# Side-chain requirements for a minibinder against the UPF0102 protein DCR59_00555

The target was DCR59_00555, a UPF0102 protein from Dehalococcoidia, and the sequence used may represent one domain of it.

Target sequence: MPHPPPHLPADKRYVPALKLSRKDVGKLGETLAAEYLKNNGLDIIEINYRCPCGEIDIIAQEKDYIVFTEVRTKTGNLFGTPEESMSEIKKKHLIDTAYTYLDERDKMQSNWRIDFIAVELDRSNKPTRIEHYRDAVEG

Starting minibinder, 68 residues: SEAEDERKERTYKLFIKDFKRIAKSKDKKLAEIAKELVEYFEDELAYAQARIRESRRRRRSGLGPPAQ

Folding the sequences together gives this model.
Amino acid sequence: MPHPPPHLPADKRYVPALKLSRKDVGKLGETLAAEYLKNNGLDIIEINYRCPCGEIDIIAQEKDYIVFTEVRTKTGNLFGTPEESMSEIKKKHLIDTAYTYLDERDKMQSNWRIDFIAVELDRSNKPTRIEHYRDAVEG
Amino acid sequence: SEAEDERKERTYKLFIKDFKRIAKSKDKKLAEIAKELVEYFEDELAYAQARIRESRRRRRSGLGPPAQ
């Protein structure tokens, strides 16, 4: 409705967009995901791990599990399941990168898993939803 | 709807908490963005709460006063 009742706060039809580069959008999403994980009891070990075979956005600890987390930030609500969002090539790179990390830290015998976090934005680059998919990549 | 506004209320409270922590980041640009988002979500939370209160008032006025 273009004219909400005067005694209620107006339903905002215009929301100024955050002026964010694509790089800023990615950083915002990764940072929000890290805070989300902390609020859900995970300890952040490392952010933006890179090796020649790939990268991992967030590495965290939950109890005896090392949790490798891929973060995707998208505009709109057409986000599918993690399988619909990740190619087999991307899944392989995540697995290879996780093993590289574990080897470098002498943790090959540790429990570990790969999680996926989806951060949804509206057209104004405002976050609207965050979803956490545990154990999103199966070998 | 009232259910949608209640979901927004929960989500915005979570985002306010998270962005207040991000506002303390050493990354000055990220901290400034987070401060703007805190203000935005505080406004949006107030609107959602006002809509919830109005919806509840409409239900109560349809029930009549309780016997006292």

The site combined one face of a target helix, running from D24 to N39, with the loop and strand from K126 to I130 and parts of the N-terminal region. The binder's first helix presented F15, D18, F19, R21 and I22 to this surface, and its second helix made contacts from K29 to Y47.

All structures and binding outcomes described here came from computation, and none from experiment. Each variant was made from the best design up to that point, called the current lead, and compared with it.

## The binder's tail and first helix

The first variant carried P66→L in the binder's C-terminal loop, where the proline had no stable contact with the target. Predicted affinity was essentially unchanged. The leucine found no partner either, probably because it lay too far from the site.

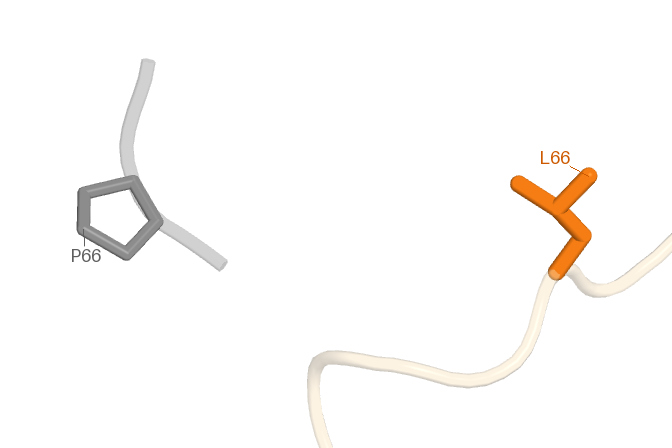
P66→L, with the old binder overlaid on the new pose and no target residue near enough to draw; close-ups show old side chains in gray, new ones in orange and target residues in blue. Each close-up shows one of several predicted models, with close polar atoms joined by dashes; a bond that most other predictions lack is treated as absent in the text.

L14→F enlarged a first-helix residue that made no consistent target contact. This variant scored below the current lead and was set aside. The phenylalanine also lacked a steady partner, so the contacts did not explain the loss.

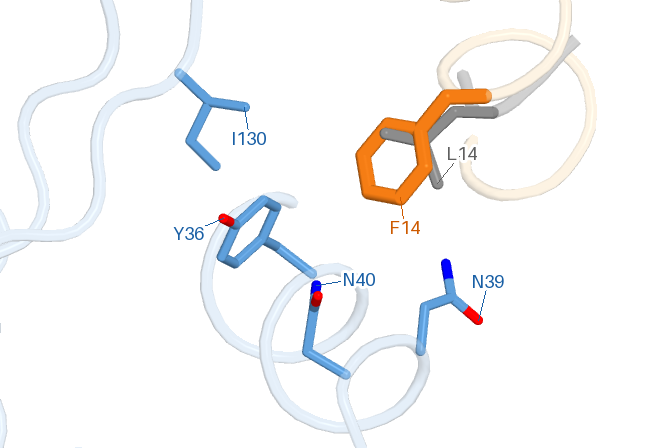
L14→F, shown with target Y36, N39, N40 and I130.

F15→Y and Y40→M altered an aromatic residue on each helix. Binder F15 had packed against target L32 and the stretch from P127 to I130, and Y40 against target V15 and K126. Predicted affinity decreased sharply, and the variant could not be placed reliably on the target. Burying a tyrosine hydroxyl in a largely nonpolar site may have been costly, as may losing the ring at position 40, but the effects could not be separated.

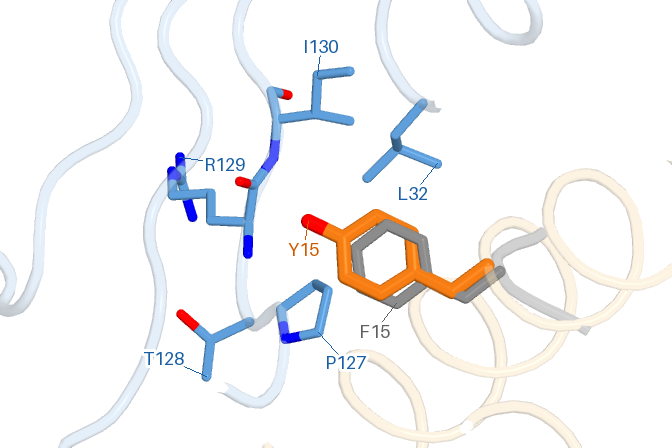
F15→Y, overlaid on the earlier design's pose, with target L32 and P127 to I130.

D18→W replaced a first-helix aspartate that lay against target L32 and E35, close to the negative charge of the latter, and hydrogen-bonded to target N39. The variant scored above the starting design and became the current lead. The tryptophan packed against target L32, E35, Y36 and N39, while binder F15 lost its contact with target R129. Relief of charge repulsion and better coverage of nonpolar surface probably outweighed the lost hydrogen bond.

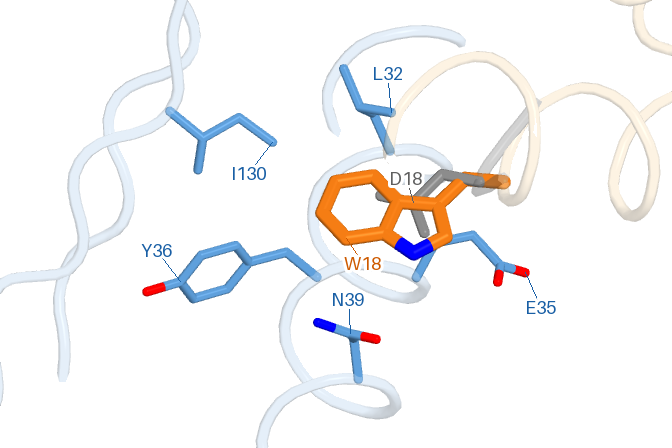
D18→W among target L32, E35, Y36, N39 and I130.

With W18 carried forward, F19→K was combined with E36→H. Binder F19 had rested on target L28, L32 and P127, and E36, in the second helix, on target L18. The pair was expected to hurt binding severely, and no dependable pose emerged. A charged lysine among two leucines and a proline would shed water without gaining a countercharge, a plausible cause, although the histidine may also have contributed.

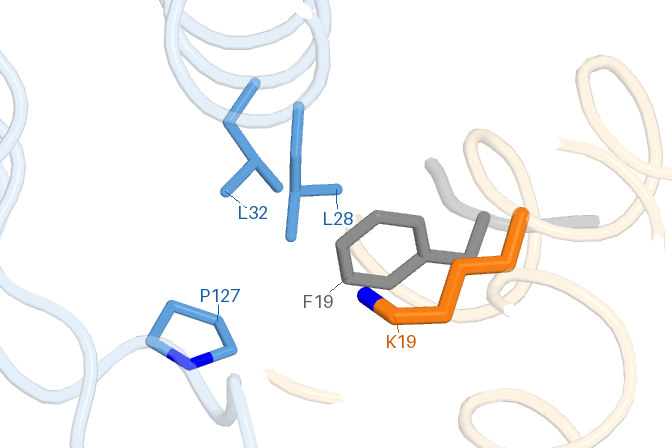
F19→K beside target L28, L32 and P127.

R7→E and K24→E reversed two charges near opposite ends of the first helix, neither in steady contact with the target. The variant scored about level with the current lead, which was retained. Neither glutamate engaged the target, suggesting that charge mattered little at these positions.

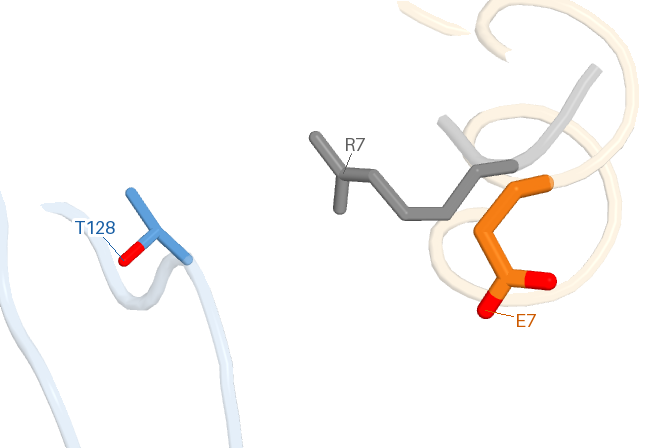
R7→E in the double variant, shown with target T128.

R7→E was then tried alone, again replacing an arginine with no regular partner on the target. Predicted affinity stayed much the same, and the swap was not adopted from this variant. The glutamate made no lasting contact, and binder F15 lost its contact with target L32 at no evident cost.

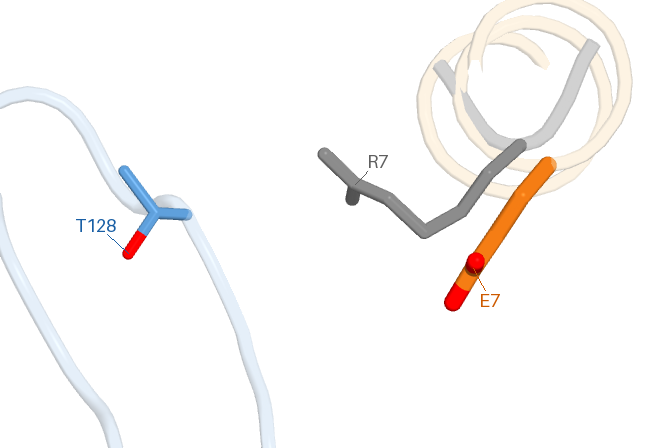
R7→E as a single swap, shown with target T128.

## The second helix, the tail and the target's N-terminal region

Y40→R and D43→N changed neighbouring turns of the second helix. In the current lead, Y40 lay against target V15 and K126, while D43 only grazed target M1. This variant scored far below the current lead and yielded no trustworthy model of the complex. Both swaps made the binder more positive near a region containing target K12, R13 and K126, so repulsion was one possible cause and the loss of aromatic packing another.

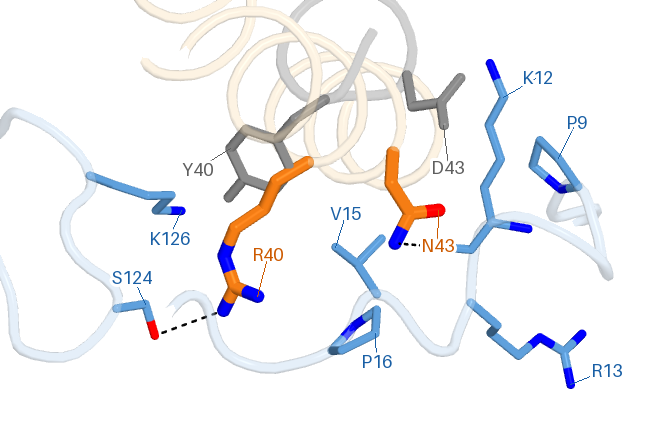
Y40→R and D43→N, with target residues including K12, R13, V15 and K126.

E39→Y and R51→I put more hydrophobic side chains at two second-helix positions that had no stable target contacts. The pair was expected neither to help nor to hurt, and was dropped. Y39 brushed target R13, and I51 found no partner. Binder E44 and Y47 both lost their interactions with R13, which suggested that these contributed little.

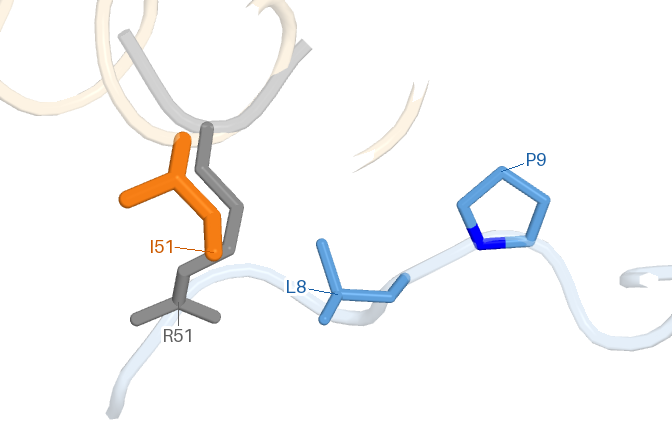
R51→I near target L8 and P9.

S61→A removed a hydroxyl late in the second helix, where the serine did not engage the target. No appreciable change in predicted affinity followed. Alanine generally favors helices, but it too stood clear of the site, and the current lead kept its serine.

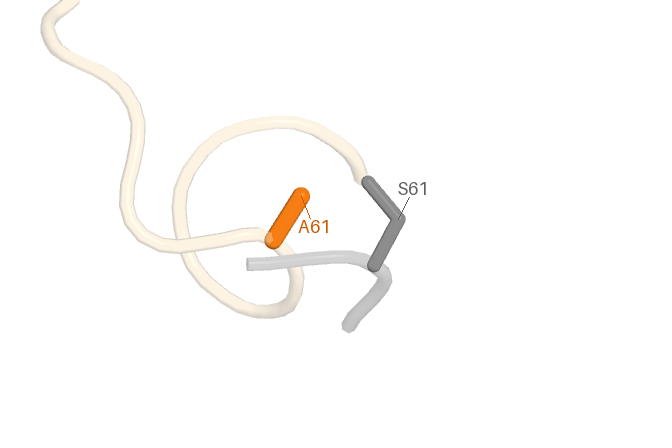
S61→A, with no target residue close enough to be drawn.

E36→D shortened a binder side chain that touched target L18, and the accompanying E44→W replaced one that formed a salt bridge with target R13. Predicted affinity decreased by a large margin. D36 had no steady contact, whereas W44 packed against target H3, P4 and P5. Binder Y47 exchanged target R13 for P6 and H7, and binder L30 lost target K27. The new contacts with the proline-rich terminus, which may be flexible, apparently did not compensate for what was disturbed, though neither swap could be blamed individually.

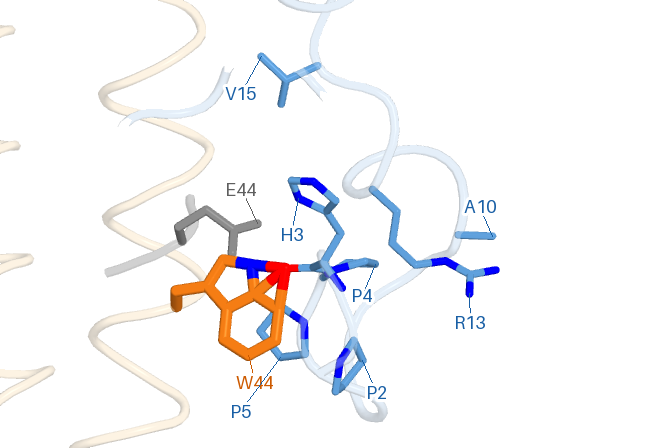
E44→W, with target residues including H3, P4, P5 and R13.

A67→P replaced an alanine in the binder's tail that had no settled contact with the target. The variant scored on a par with the current lead and was not kept. The proline likewise remained away from the interface, and a contact gained between binder Y47 and target P9 brought no evident benefit.

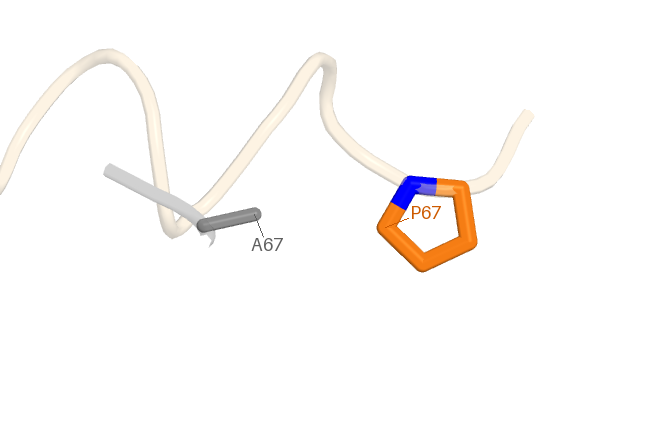
A67→P, with the old binder overlaid on the new pose and no target residue within drawing range.

## The target helix and its neighbouring loops

W18→R placed a positive charge where the binder's tryptophan had covered target L32, E35, Y36 and N39. This single swap was expected to hurt binding greatly, and the variant had no reliable bound pose. Although arginine might seem a natural partner for target E35, the result suggested that nonpolar packing against L32 and Y36 mattered more than charge pairing.

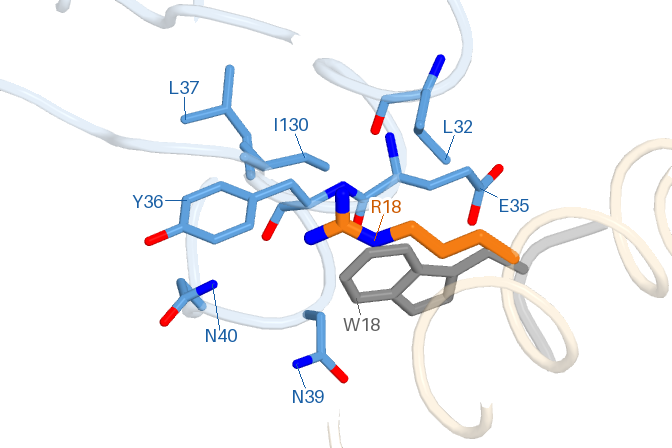
W18→R, overlaid on the earlier design's pose, with target residues including L32, E35, Y36 and N39.

L37→I and A50→Q came together in the second helix. L37 had nestled among target L18, L28, K126 and P127, while A50 had only skimmed target P6. The variant scored far below the current lead. I37 made just glancing contact with target N125 and K126, and Q50 had no stable partner. Binder F15 lost target L32 and T128, although W18 gained target I130. Isoleucine branches closer to the backbone than leucine and may have fitted this site poorly, but it was not tested alone.

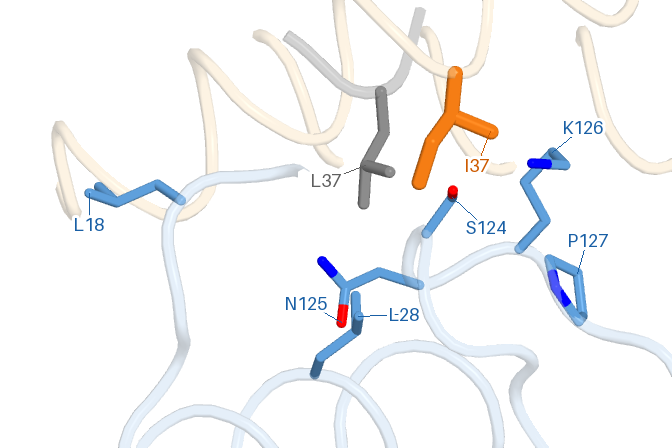
L37→I, with target residues including L18, L28, N125, K126 and P127.

## The edges of the interface

D27→E lengthened a residue in the loop between the binder's helices that formed a salt bridge with target K27. It was paired with Y47→Q, which removed a ring lying against target P4 and R13. Predicted affinity held roughly steady, and neither swap was retained. E27 preserved the salt bridge, while Q47 only just reached R13. Binder E44 lost its bridge to R13, and F15 its contact with target L32. The loop apparently accepted either acid, and the ring seemed dispensable.

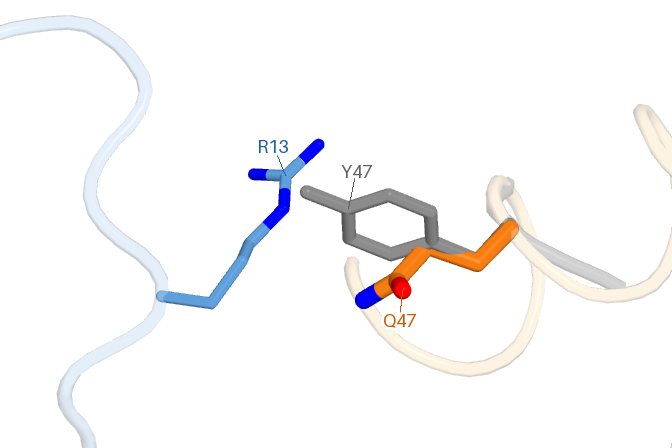
Y47→Q beside target R13, with the old binder overlaid on the new pose.

Y12→F took the hydroxyl from a first-helix tyrosine with no persistent target contact. The swap was expected to make little difference, so the current lead stood. The phenylalanine did not reach the target either, consistent with a position outside the binding face.

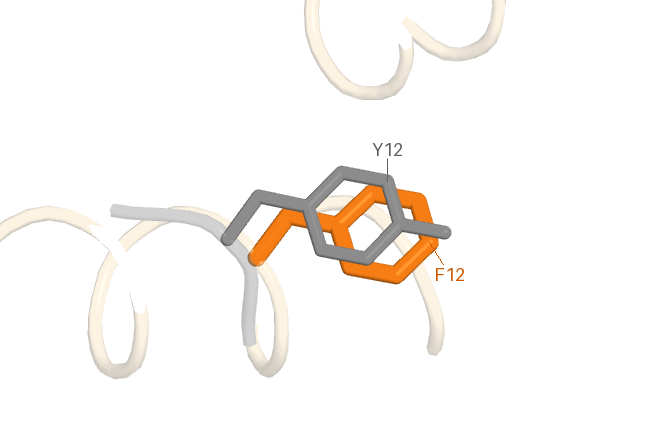
Y12→F, with no target residue near enough to appear.

## Contacts along both binder helices

T11→Q and W18→K were introduced together. Binder T11 had lightly touched target T128, and W18 had lain across target L32, E35, Y36 and N39. A steep decrease in predicted affinity followed, with no convincing placement of the binder. The resemblance to the arginine variant suggested that position 18 tolerated positive charge poorly, although a contribution from Q11 could not be excluded.

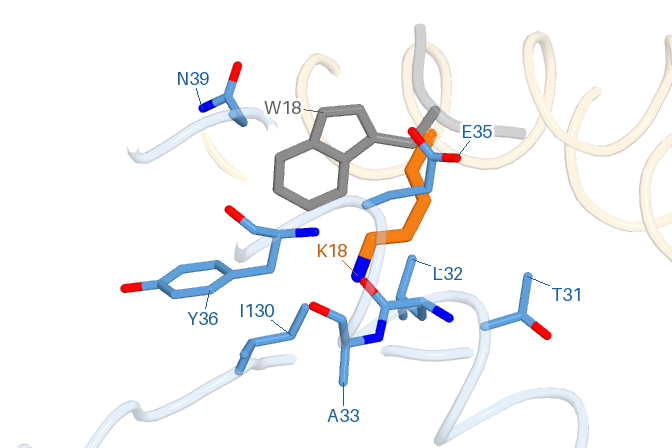
W18→K, overlaid on the earlier design's pose, with target residues including L32, E35, Y36 and N39.

Y47→L exchanged the second-helix tyrosine that rested on target P4 and R13 for a smaller aliphatic residue. The variant scored about the same as the current lead and was not carried forward. The leucine held no steady contact, further evidence that packing at this position added little.

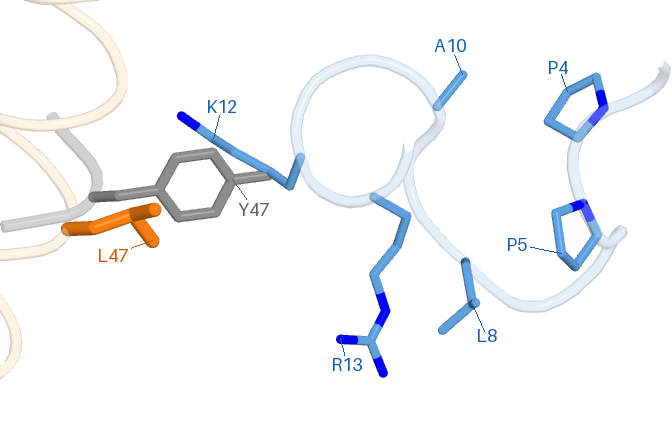
Y47→L, with target residues including P4, P5, K12 and R13.

R7→E was combined with W18→L in the first helix. R7 had no stable partner, whereas W18 contacted target L32, E35, Y36 and N39. Predicted affinity increased, and this variant became the current lead. E7 stayed free of the target, and binder L18 kept all the tryptophan's partners. Binder L14 gained a contact with target Y36 and F15 regained target R129, while binder L30 lost target K27 and E44 lost its bridge to target R13. Because R7→E alone had been neutral, the leucine was the likelier source of the gain. Its smaller side chain may have covered the same patch while letting the helix settle more closely.

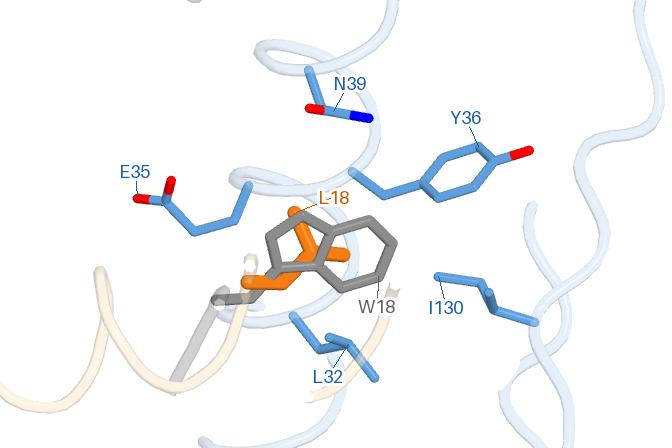
W18→L among target L32, E35, Y36, N39 and I130.

## The interface as a whole

That variant was the best design overall. It differed from the start by R7→E and D18→L, and scored far above it, with a confidently predicted interface.

Final sequence: SEAEDEEKERTYKLFIKLFKRIAKSKDKKLAEIAKELVEYFEDELAYAQARIRESRRRRRSGLGPPAQ

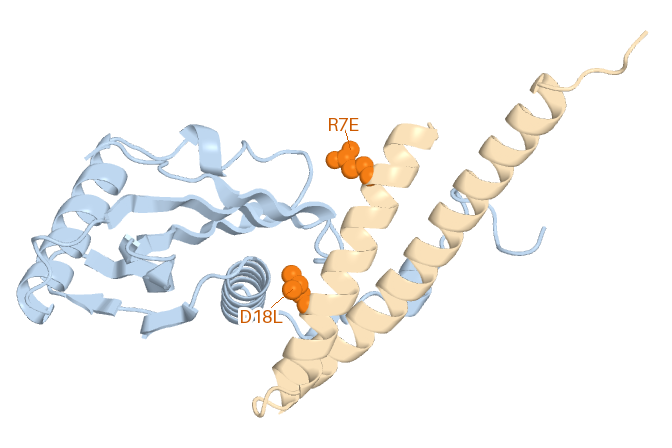
The whole final complex, with the target in pale blue, the binder in pale orange and side chains that differ from the start as orange spheres.

The predictions favored a continuous nonpolar face spanning both binder helices. On the first, F15 linked target L32 to the P127–I130 segment, F19 covered target L28, L32 and P127, and I22 met target T31 and E35. On the second, L30, I33, L37, Y40 and F41 together covered target L20, L28, T31, K126 and P127. The clearest preference was at binder position 18, where tryptophan scored above aspartate, leucine appeared better still, and the variants bearing arginine or lysine scored far below the tryptophan design.

Charged binder residues sat around this face, with D27, K29 and D43 pairing with target K27, D24 and R13 respectively, and K17 hydrogen-bonding to target N39. Swaps at binder position 47 or in the tail made little difference.

Overall, the predictions favored a compact hydrophobic residue at binder position 18 and keeping phenylalanine at 15 and 19, leucine at 37 and tyrosine at 40, although the evidence for those four came only from paired swaps. They argued against adding charged or polar groups to the nonpolar face, even beside an opposite charge on the target, and against trading existing contacts for new ones at the target's extreme N-terminus.